Ribosome-binding factor A is a bacterial protein that helps the small ribosomal subunit mature. The target here comes from a Saprospiraceae bacterium and may represent one domain of the protein.

Target sequence: MESKRQKQTAEVIRRHFGNVLLDQGSYIYGEAFVTITKVQVTPDISLAKIYLSVFNTNDKEGVVEKIRENVSSLKRNLGHRIRKHVRRIPQISFYNDDTLDEMYRLNQLFDKLYDQDQMGQEE

The site spans a helix running from about Thr99 to Tyr114, strands bearing Phe33, Thr35, Thr37 and Phe55, and a neighbouring helix bearing Arg14, Leu22 and Asp23. The binder, a 66-residue minibinder, meets this surface with its first and third helices.

Starting design: SRDRRRVRVLLAIVRALERGELTIEQVARYRRFLKGAMKSDDPRLRRASAVLDRILEDWVEYVRRQ

Here is the predicted structure of the unmutated complex.
């Protein structure tokens, strides 16, 4: 279970890094829409795992790779924004968020159950 | 079922985002829908609804900065 400090640090990072991407993102990945869906911070506050969802592009993985390639600049900007909230800026790493992909699988399951009900039952 | 329809609407919102077809006027209605879906008995649906609600909030700010 995450500590209060981990949760607070994660929220500070999510909010301020979101603003870094809104200000700087177009120079890195153009017009793609990148949103931060989750931030997880390790217990010692040494690493922040930043989960991204990407839209408005045909190359979502390319956008994430461009963000990774710019991590030093992005971390520096983040640091400027959060330095009064943290003593040390954690290392940051980026991951794709697959939470919405789970819904496609759930929909397929519901469709299978619905088809079975239509043949012999309802609901 | 209620949750089956919720998943279908959620995915329609995701498709609108993917295709660049989402409008500001739709966001308020979609966020009200998602807040209802966050009360589902299915934890997968609750999580996805909360995530998408957050994404829509961020999308409004993204559009404002375009």
């Amino acid at each position: 279970m995450e500590s209060k400090r981990q949760k607070q640090t994660a929220e500070v990072i999510r909010r301020h890094f979101g603003n870094v991407l809104l200000d700087q993102g177009s120079y890195i990945y153009g017009e793609a829409f990148v949103t931060i869906t989750k931030v997880q911070v390790t217990p010692d506050i040494s690493l922040a795992k930043i989960y991204l969802s990407v839209f408005n592009t045909n190359d979502k993985e390319g956008v994430v790779e461009k963000i990774r390639e710019n991590v030093s600049s992005l971390k520096r900007n983040l640091g400027h924004r959060i330095r009064k909230h943290v003593r040390r800026i954690p290392q940051i790493s980026f991951y794709n968020d697959d939470t919405l992909d789970e819904m496609y699988r759930l929909n397929q399951l519901f469709d299978k159950l619905y088809d079975q009900d239509q043949m012999g039952q309802e609901e | 079922s209620r949750d089956r329809r919720r998943v279908r609407v959620l995915l329609a919102i995701v498709r609108a985002l993917e295709r660049g077809e989402l409008t500001i006027e739709q966001v308020a209605r979609y966020r009200r829908f998602l807040k209802g879906a966050m009360k589902s008995d299915d934890p997968r649906l609750r999580r996805a609804s909360a995530v998408l609600d957050r994404i829509l909030e961020d999308w409004v700010e993204y559009v404002r900065r375009q």

All structures and outcomes below are computed rather than measured, and real binding may differ. Each mutant is made from the working design, the best one so far, and compared with it.

## Mutant 1: D3A and A48K

With D3A and A48K, predicted binding is on par with that of the starting design. Ala3, in the binder's first helix, keeps the aspartate's contact with target Phe110. Lys48, in the third helix, still lies against target Met103 and adds a salt bridge to target Glu102. Elsewhere, binder Leu52 trades target Leu100 for Met103, and other contacts lapse, perhaps offsetting the new charge pair. Neither edit is kept.

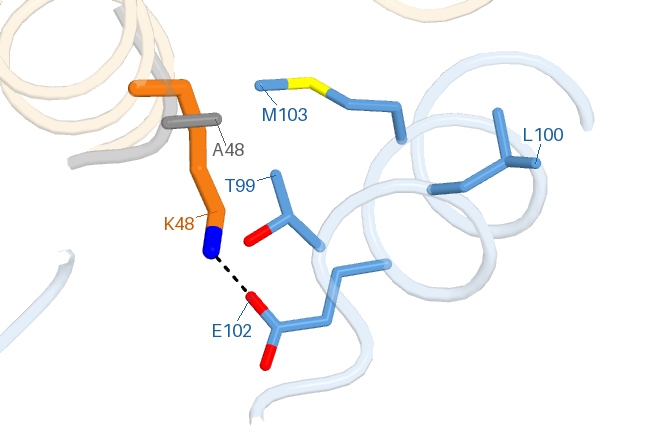
A48K beside target Thr99, Leu100, Glu102 and Met103, with the old side chain gray, the new one orange and the target's residues blue. The close-ups each come from a single predicted structure, whose polar contacts are dashed; the text counts only contacts that most of the models share.

## Mutant 2: L10P and L17M

L10P and L17M together greatly weaken predicted affinity. Both lie in the first helix. Leu10 rests on target Met103, whereas Pro10 meets target Asn107 and Phe110 in a shifted pose. Met17 keeps target Phe55 but loses Phe33. Proline lacks the backbone hydrogen-bond donor that a helix needs, so distortion is a plausible cause, though the methionine may contribute. Both leucines stay.

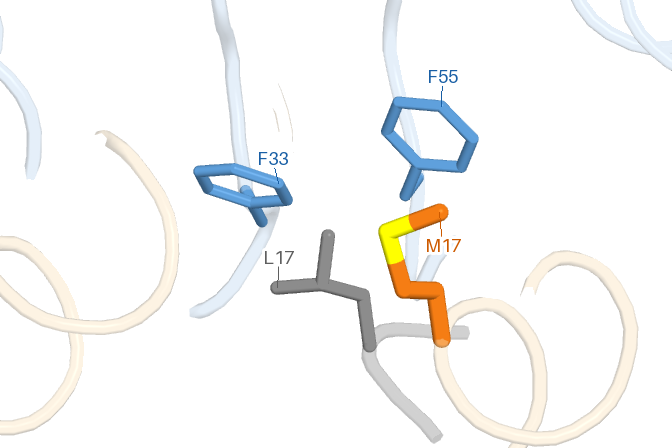
L17M beside target Phe33 and Phe55.

## Mutant 3: L11M and E18W

The pair L11M and E18W sharply reduces modelled binding. In the first helix, Leu11 fits against target Met103, Tyr104 and Asn107, of which Met11 retains only Asn107. Glu18 touches target Phe55 and forms a salt bridge with target Lys60; the uncharged Trp18 meets Tyr104 instead. Losing both nonpolar packing and a charge pair probably explains the drop, and the mutant is discarded.

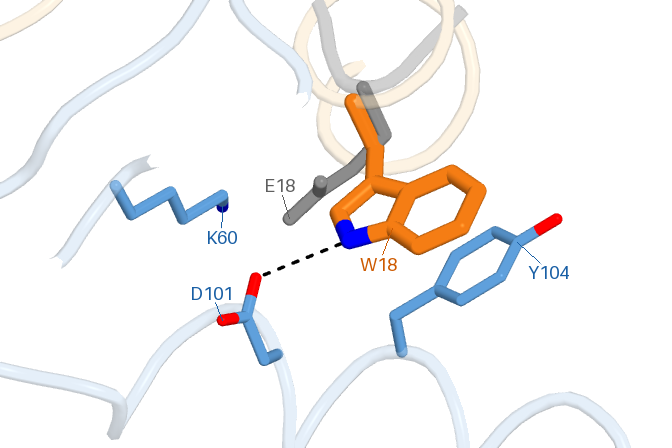
E18W with target Lys60, Asp101 and Tyr104, the old binder overlaid on the new pose.

## Mutant 4: R29E and Y62W

When R29E is combined with Y62W, predicted binding improves. Position 29, in the second helix, has no lasting target contact with either side chain. In the third helix, Tyr62 hydrogen-bonds to target Asn56 and the backbone of target Glu31. Trp62 gives up those bonds, stays against target Phe33 and reaches target Leu22, a nonpolar patch that may suit its larger ring. Binder Arg47 also gains a salt bridge to target Glu102. The edits cannot be credited separately, and both enter the working design.

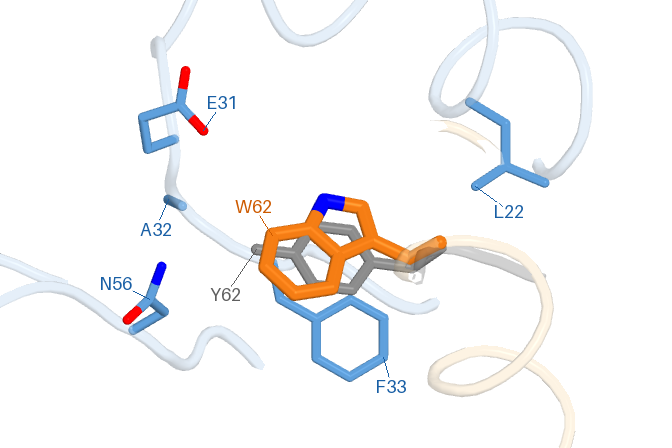
Y62W among target Leu22, Glu31, Ala32, Phe33 and Asn56.

## Mutant 5: R4Q and R54Q

The R4Q and R54Q mutant is expected to bind about as well as the working design. In the first helix, Gln4 keeps target Phe110, loses Tyr114 and replaces a salt bridge to target Asp111 with a hydrogen bond. In the third, Gln54 only grazes target Arg14, removing the close approach of like charges made by Arg54. The bridge from binder Arg47 to Glu102 also lapses. Relief of repulsion may balance these losses. Neither edit is adopted.

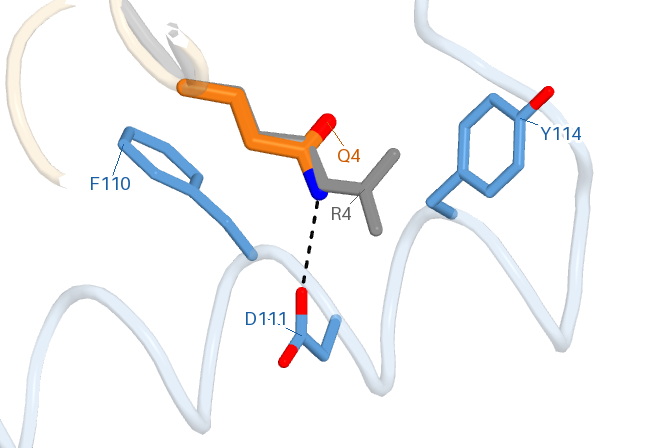
R4Q beside target Phe110, Asp111 and Tyr114.

## Mutant 6: R8L and E61Q

R8L and E61Q leave predicted affinity essentially as it is. In this comparison, binder position 8 only brushes target Asn107 and position 61 only brushes target Leu22, both before and after the edits. Such peripheral contacts probably have little to gain or lose from the removal of a charge. The working design is unchanged.

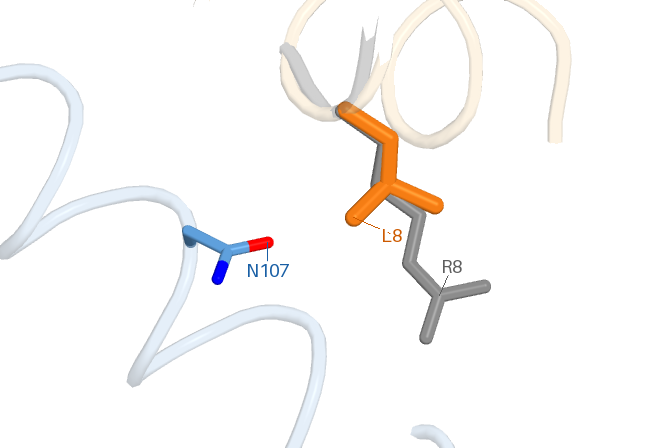
R8L near target Asn107.

## Mutant 7: L45Q and R47K

L45Q with R47K weakens modelled binding. Both sit in the third helix. Gln45 loses the leucine's faint contact with target Met103. Lys47 still touches target Thr99, but it loses the salt bridge to Glu102 and lies near the like charge of target Lys38. Keeping a charge does not guarantee keeping its partner, and the shorter lysine may be less well placed. The edits are dropped.

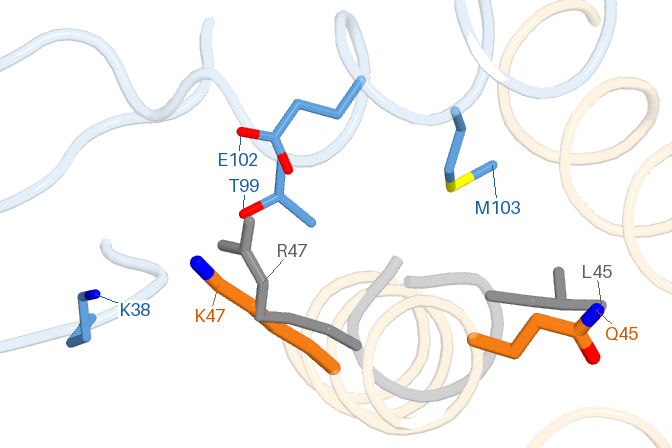
R47K and L45Q with target Lys38, Thr99, Glu102 and Met103.

## Mutant 8: V14M and R54W

With V14M and R54W, predicted binding worsens. Met14, in the first helix, keeps the valine's contact with target Leu100 and adds Met103. Trp54 lies against target Arg14 without the former charge repulsion. These changes look favourable, so the contacts explain the result poorly. One clue is that binder Leu52 loses Leu100, possibly through crowding. Neither edit is retained.

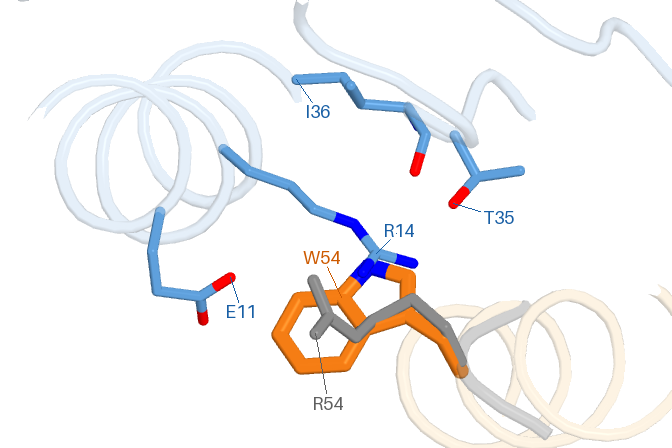
R54W among target Glu11, Arg14, Thr35 and Ile36.

## Mutant 9: L45K and R47M

The L45K and R47M mutant is predicted to bind more weakly than the working design. Neither new side chain holds a steady target contact, so the binder gives up the Glu102 salt bridge, the Thr99 contact and its light touch on Met103 from position 45. The first helix also loses contacts with target Leu106 and Phe110. Since mutant 5 tolerates losing the bridge, the wider losses may matter too. Leu45 and Arg47 remain.

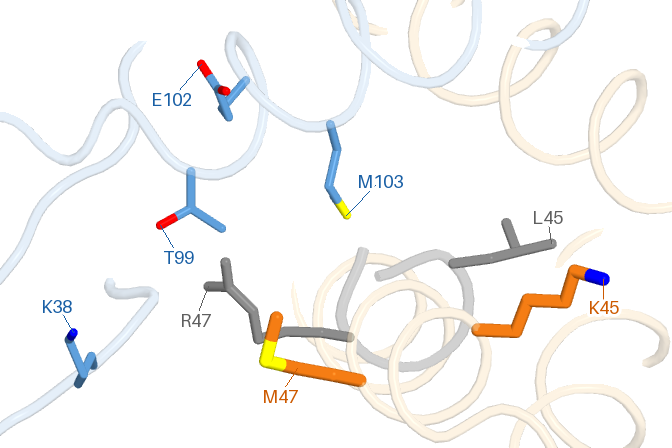
R47M and L45K with target Lys38, Thr99, Glu102 and Met103.

## Mutant 10: L11F and I55L

L11F and I55L greatly lower computed affinity. Phe11 keeps the leucine's target partners, although neighbouring binder Leu10 loses Met103. In the third helix, Ile55 spans target Phe33, Thr35, Thr37 and Phe55, while Leu55 meets only the phenylalanines. Isoleucine branches closer to the backbone than leucine, which may fit it to the threonines on these strands. The bulk of Phe11 could also be responsible, and both edits are set aside.

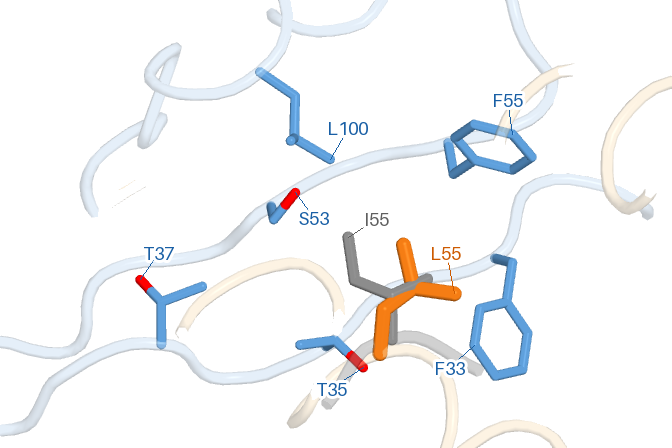
I55L with target Phe33, Thr35, Thr37, Ser53, Phe55 and Leu100.

## Mutant 11: W59Y and R65N

W59Y with R65N has no clear effect on predicted binding. Late in the third helix, Tyr59 preserves the tryptophan's contact with target Phe33. Asn65 loses the arginine's salt bridge to target Asp23 and scarcely reaches Leu22, which binder Trp62 also releases. This edge of the interface appears forgiving, but without a gain the edits are not carried forward.

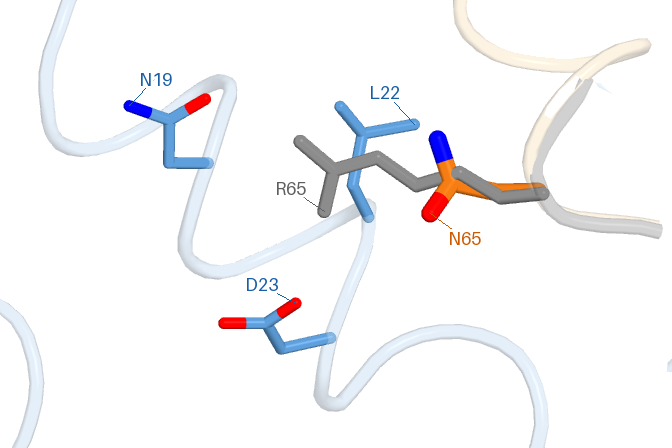
R65N near target Asn19, Leu22 and Asp23.

## Mutant 12: L17F and R47D

After L17F and R47D, modelled binding declines. Phe17 meets target Phe33 and Phe55 as the leucine does, but nearby contacts rearrange: binder Val14 and Arg15 reach target Tyr104, while Leu11 loses Met103. Asp47 makes no stable contact, and its negative charge cannot pair with target Glu102. Either the larger ring or the charge reversal could account for the decline. The mutant is not kept.

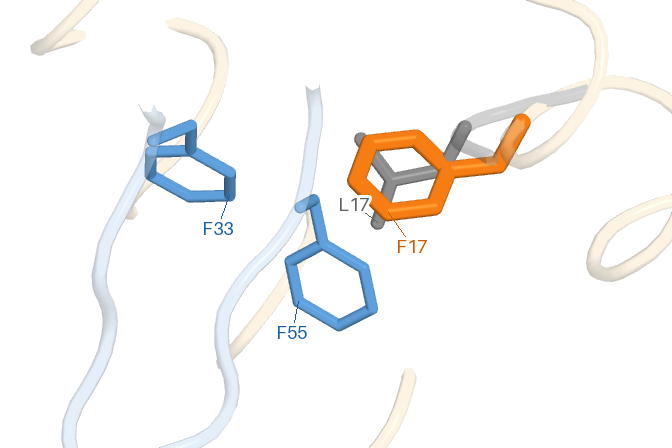
L17F beside target Phe33 and Phe55.

## Mutant 13: V14F and D58M

Predicted binding of the V14F and D58M mutant falls below that of the working design. Phe14 adds target Phe55 to the existing Leu100 contact. Met58, in the third helix, extends to target Gly18 and Leu22 but cannot make the aspartate's hydrogen bond to target Thr35. Binder Ile55 also loses Phe33. The extra nonpolar contact apparently fails to repay what it displaces, and the edits are discarded.

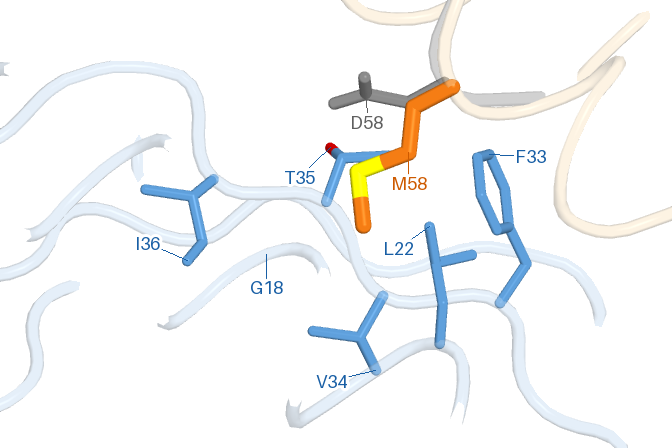
D58M among target Gly18, Leu22, Phe33, Val34, Thr35 and Ile36.

## Mutant 14: E18R and R54D

E18R and R54D severely weaken predicted affinity. Arg18 abandons target Lys60 and Phe55 for a salt bridge with target Asp101 and contact with Tyr104. Asp54 might be expected to attract target Arg14, yet makes no persistent contact. The pose shifts, and binder Arg4 loses its bridge to Asp111. The reversed charge at 18 may draw the helix out of place. Neither edit survives.

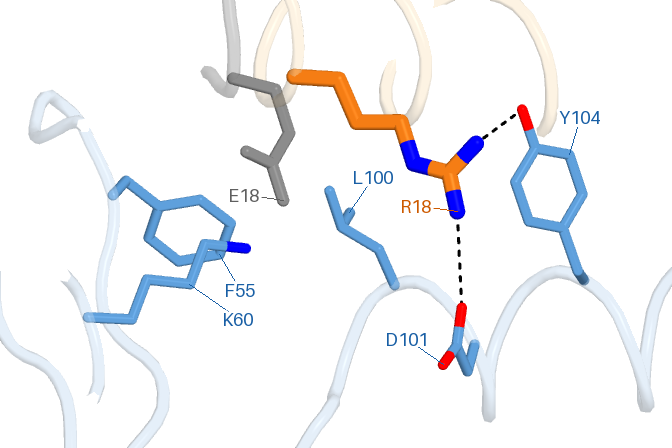
E18R with target Phe55, Lys60, Leu100, Asp101 and Tyr104.

## Mutant 15: L17Y and R44K

Combining L17Y with R44K greatly weakens modelled binding. Tyr17 retains target Phe33 and Phe55. Lys44, in the third helix, keeps the arginine's contact with target Leu106 and gains a salt bridge to Glu102. The edited residues' contacts do not explain the drop, but binder Asp3 and Val7 both lose target Phe110, and Val7 loses Leu106. As with Met17 and Phe17, replacing the leucine may unsettle the first helix. The working design stands.

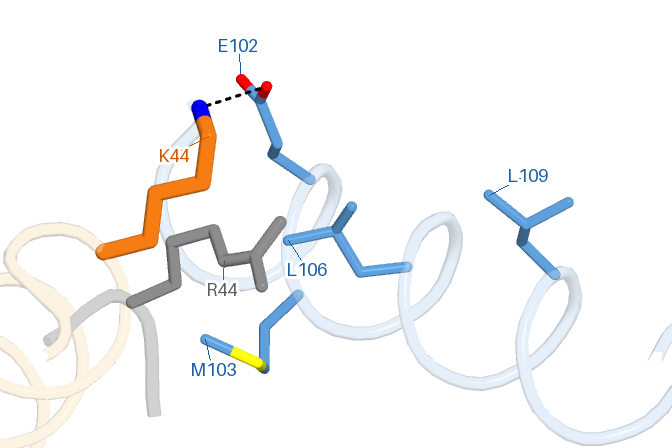
R44K near target Glu102, Met103, Leu106 and Leu109.

## Mutant 16: E18D and W59F

With E18D and W59F, predicted binding improves. The shorter Asp18 gives up the glutamate's contact with target Phe55 but preserves the salt bridge to Lys60. Phe59 keeps an aromatic ring against target Phe33, while binder Val14 loses Leu100. No new contact accounts for the gain; the smaller side chains may simply fit more comfortably. Both edits join the working design.

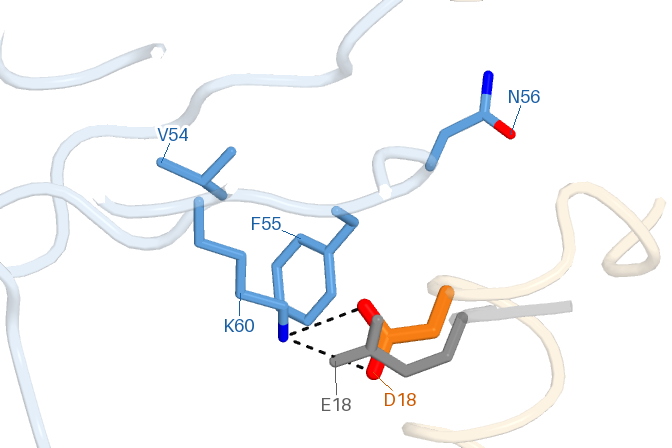
E18D beside target Val54, Phe55, Asn56 and Lys60.

## Mutant 17: D18G and E61A

The D18G and E61A mutant is predicted to bind far more weakly than the working design. Gly18 loses the Lys60 salt bridge and makes only slight contact with target Phe55; glycine also tends to destabilize helices. Ala61 settles against target Leu22, while binder Leu52 loses Leu100. Position 18 is the likelier cause, since every mutant lacking its negative charge fares much worse, though none isolates the edit. Asp18 and Glu61 stay.

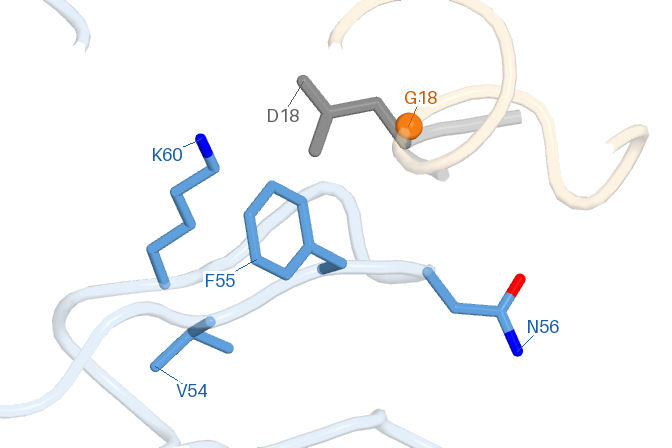
D18G beside target Val54, Phe55, Asn56 and Lys60.

## What the target asks of a binder

The best design is mutant 16, which carries E18D, R29E, W59F and Y62W. It is predicted to bind better than the starting design, with a confidently modelled interface.

Final design: SRDRRRVRVLLAIVRALDRGELTIEQVAEYRRFLKGAMKSDDPRLRRASAVLDRILEDFVEWVRRQ

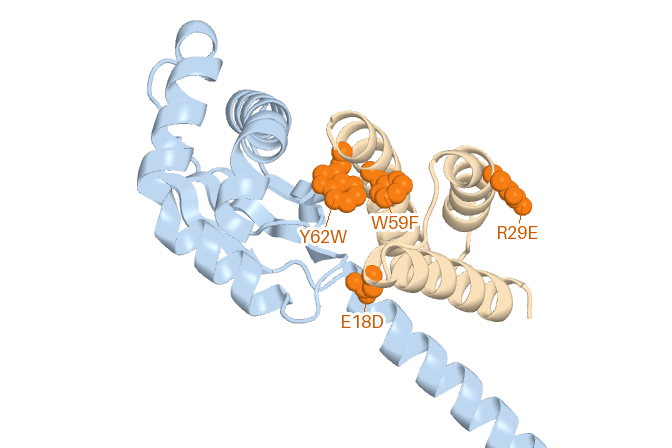
The final complex, with the target pale blue, the binder pale orange and side chains that differ from the start as orange spheres.

The predictions favor a closely fitted nonpolar core, although paired edits make each assignment an inference. Binder Val7, Leu10 and Leu11 cover the target helix around Met103, with Leu52 against Leu100. Binder Leu17 and Ile55 meet target Phe33 and Phe55, and aromatic rings at binder positions 59 and 62 extend the cover of Phe33.

Around this core, they favor an acidic side chain at binder position 18 facing target Lys60, Arg47 facing target Glu102, and Asp58 hydrogen-bonded to target Thr35. Binder positions 3, 4, 8, 48, 61 and 65 appear more tolerant of substitution.

The predictions argue against proline within the first helix, bulkier residues at binder positions 11, 14 and 17, leucine at 55, and any loss of the negative charge at 18. An added contact or salt bridge appears to be worth little if the existing packing slips to make room for it.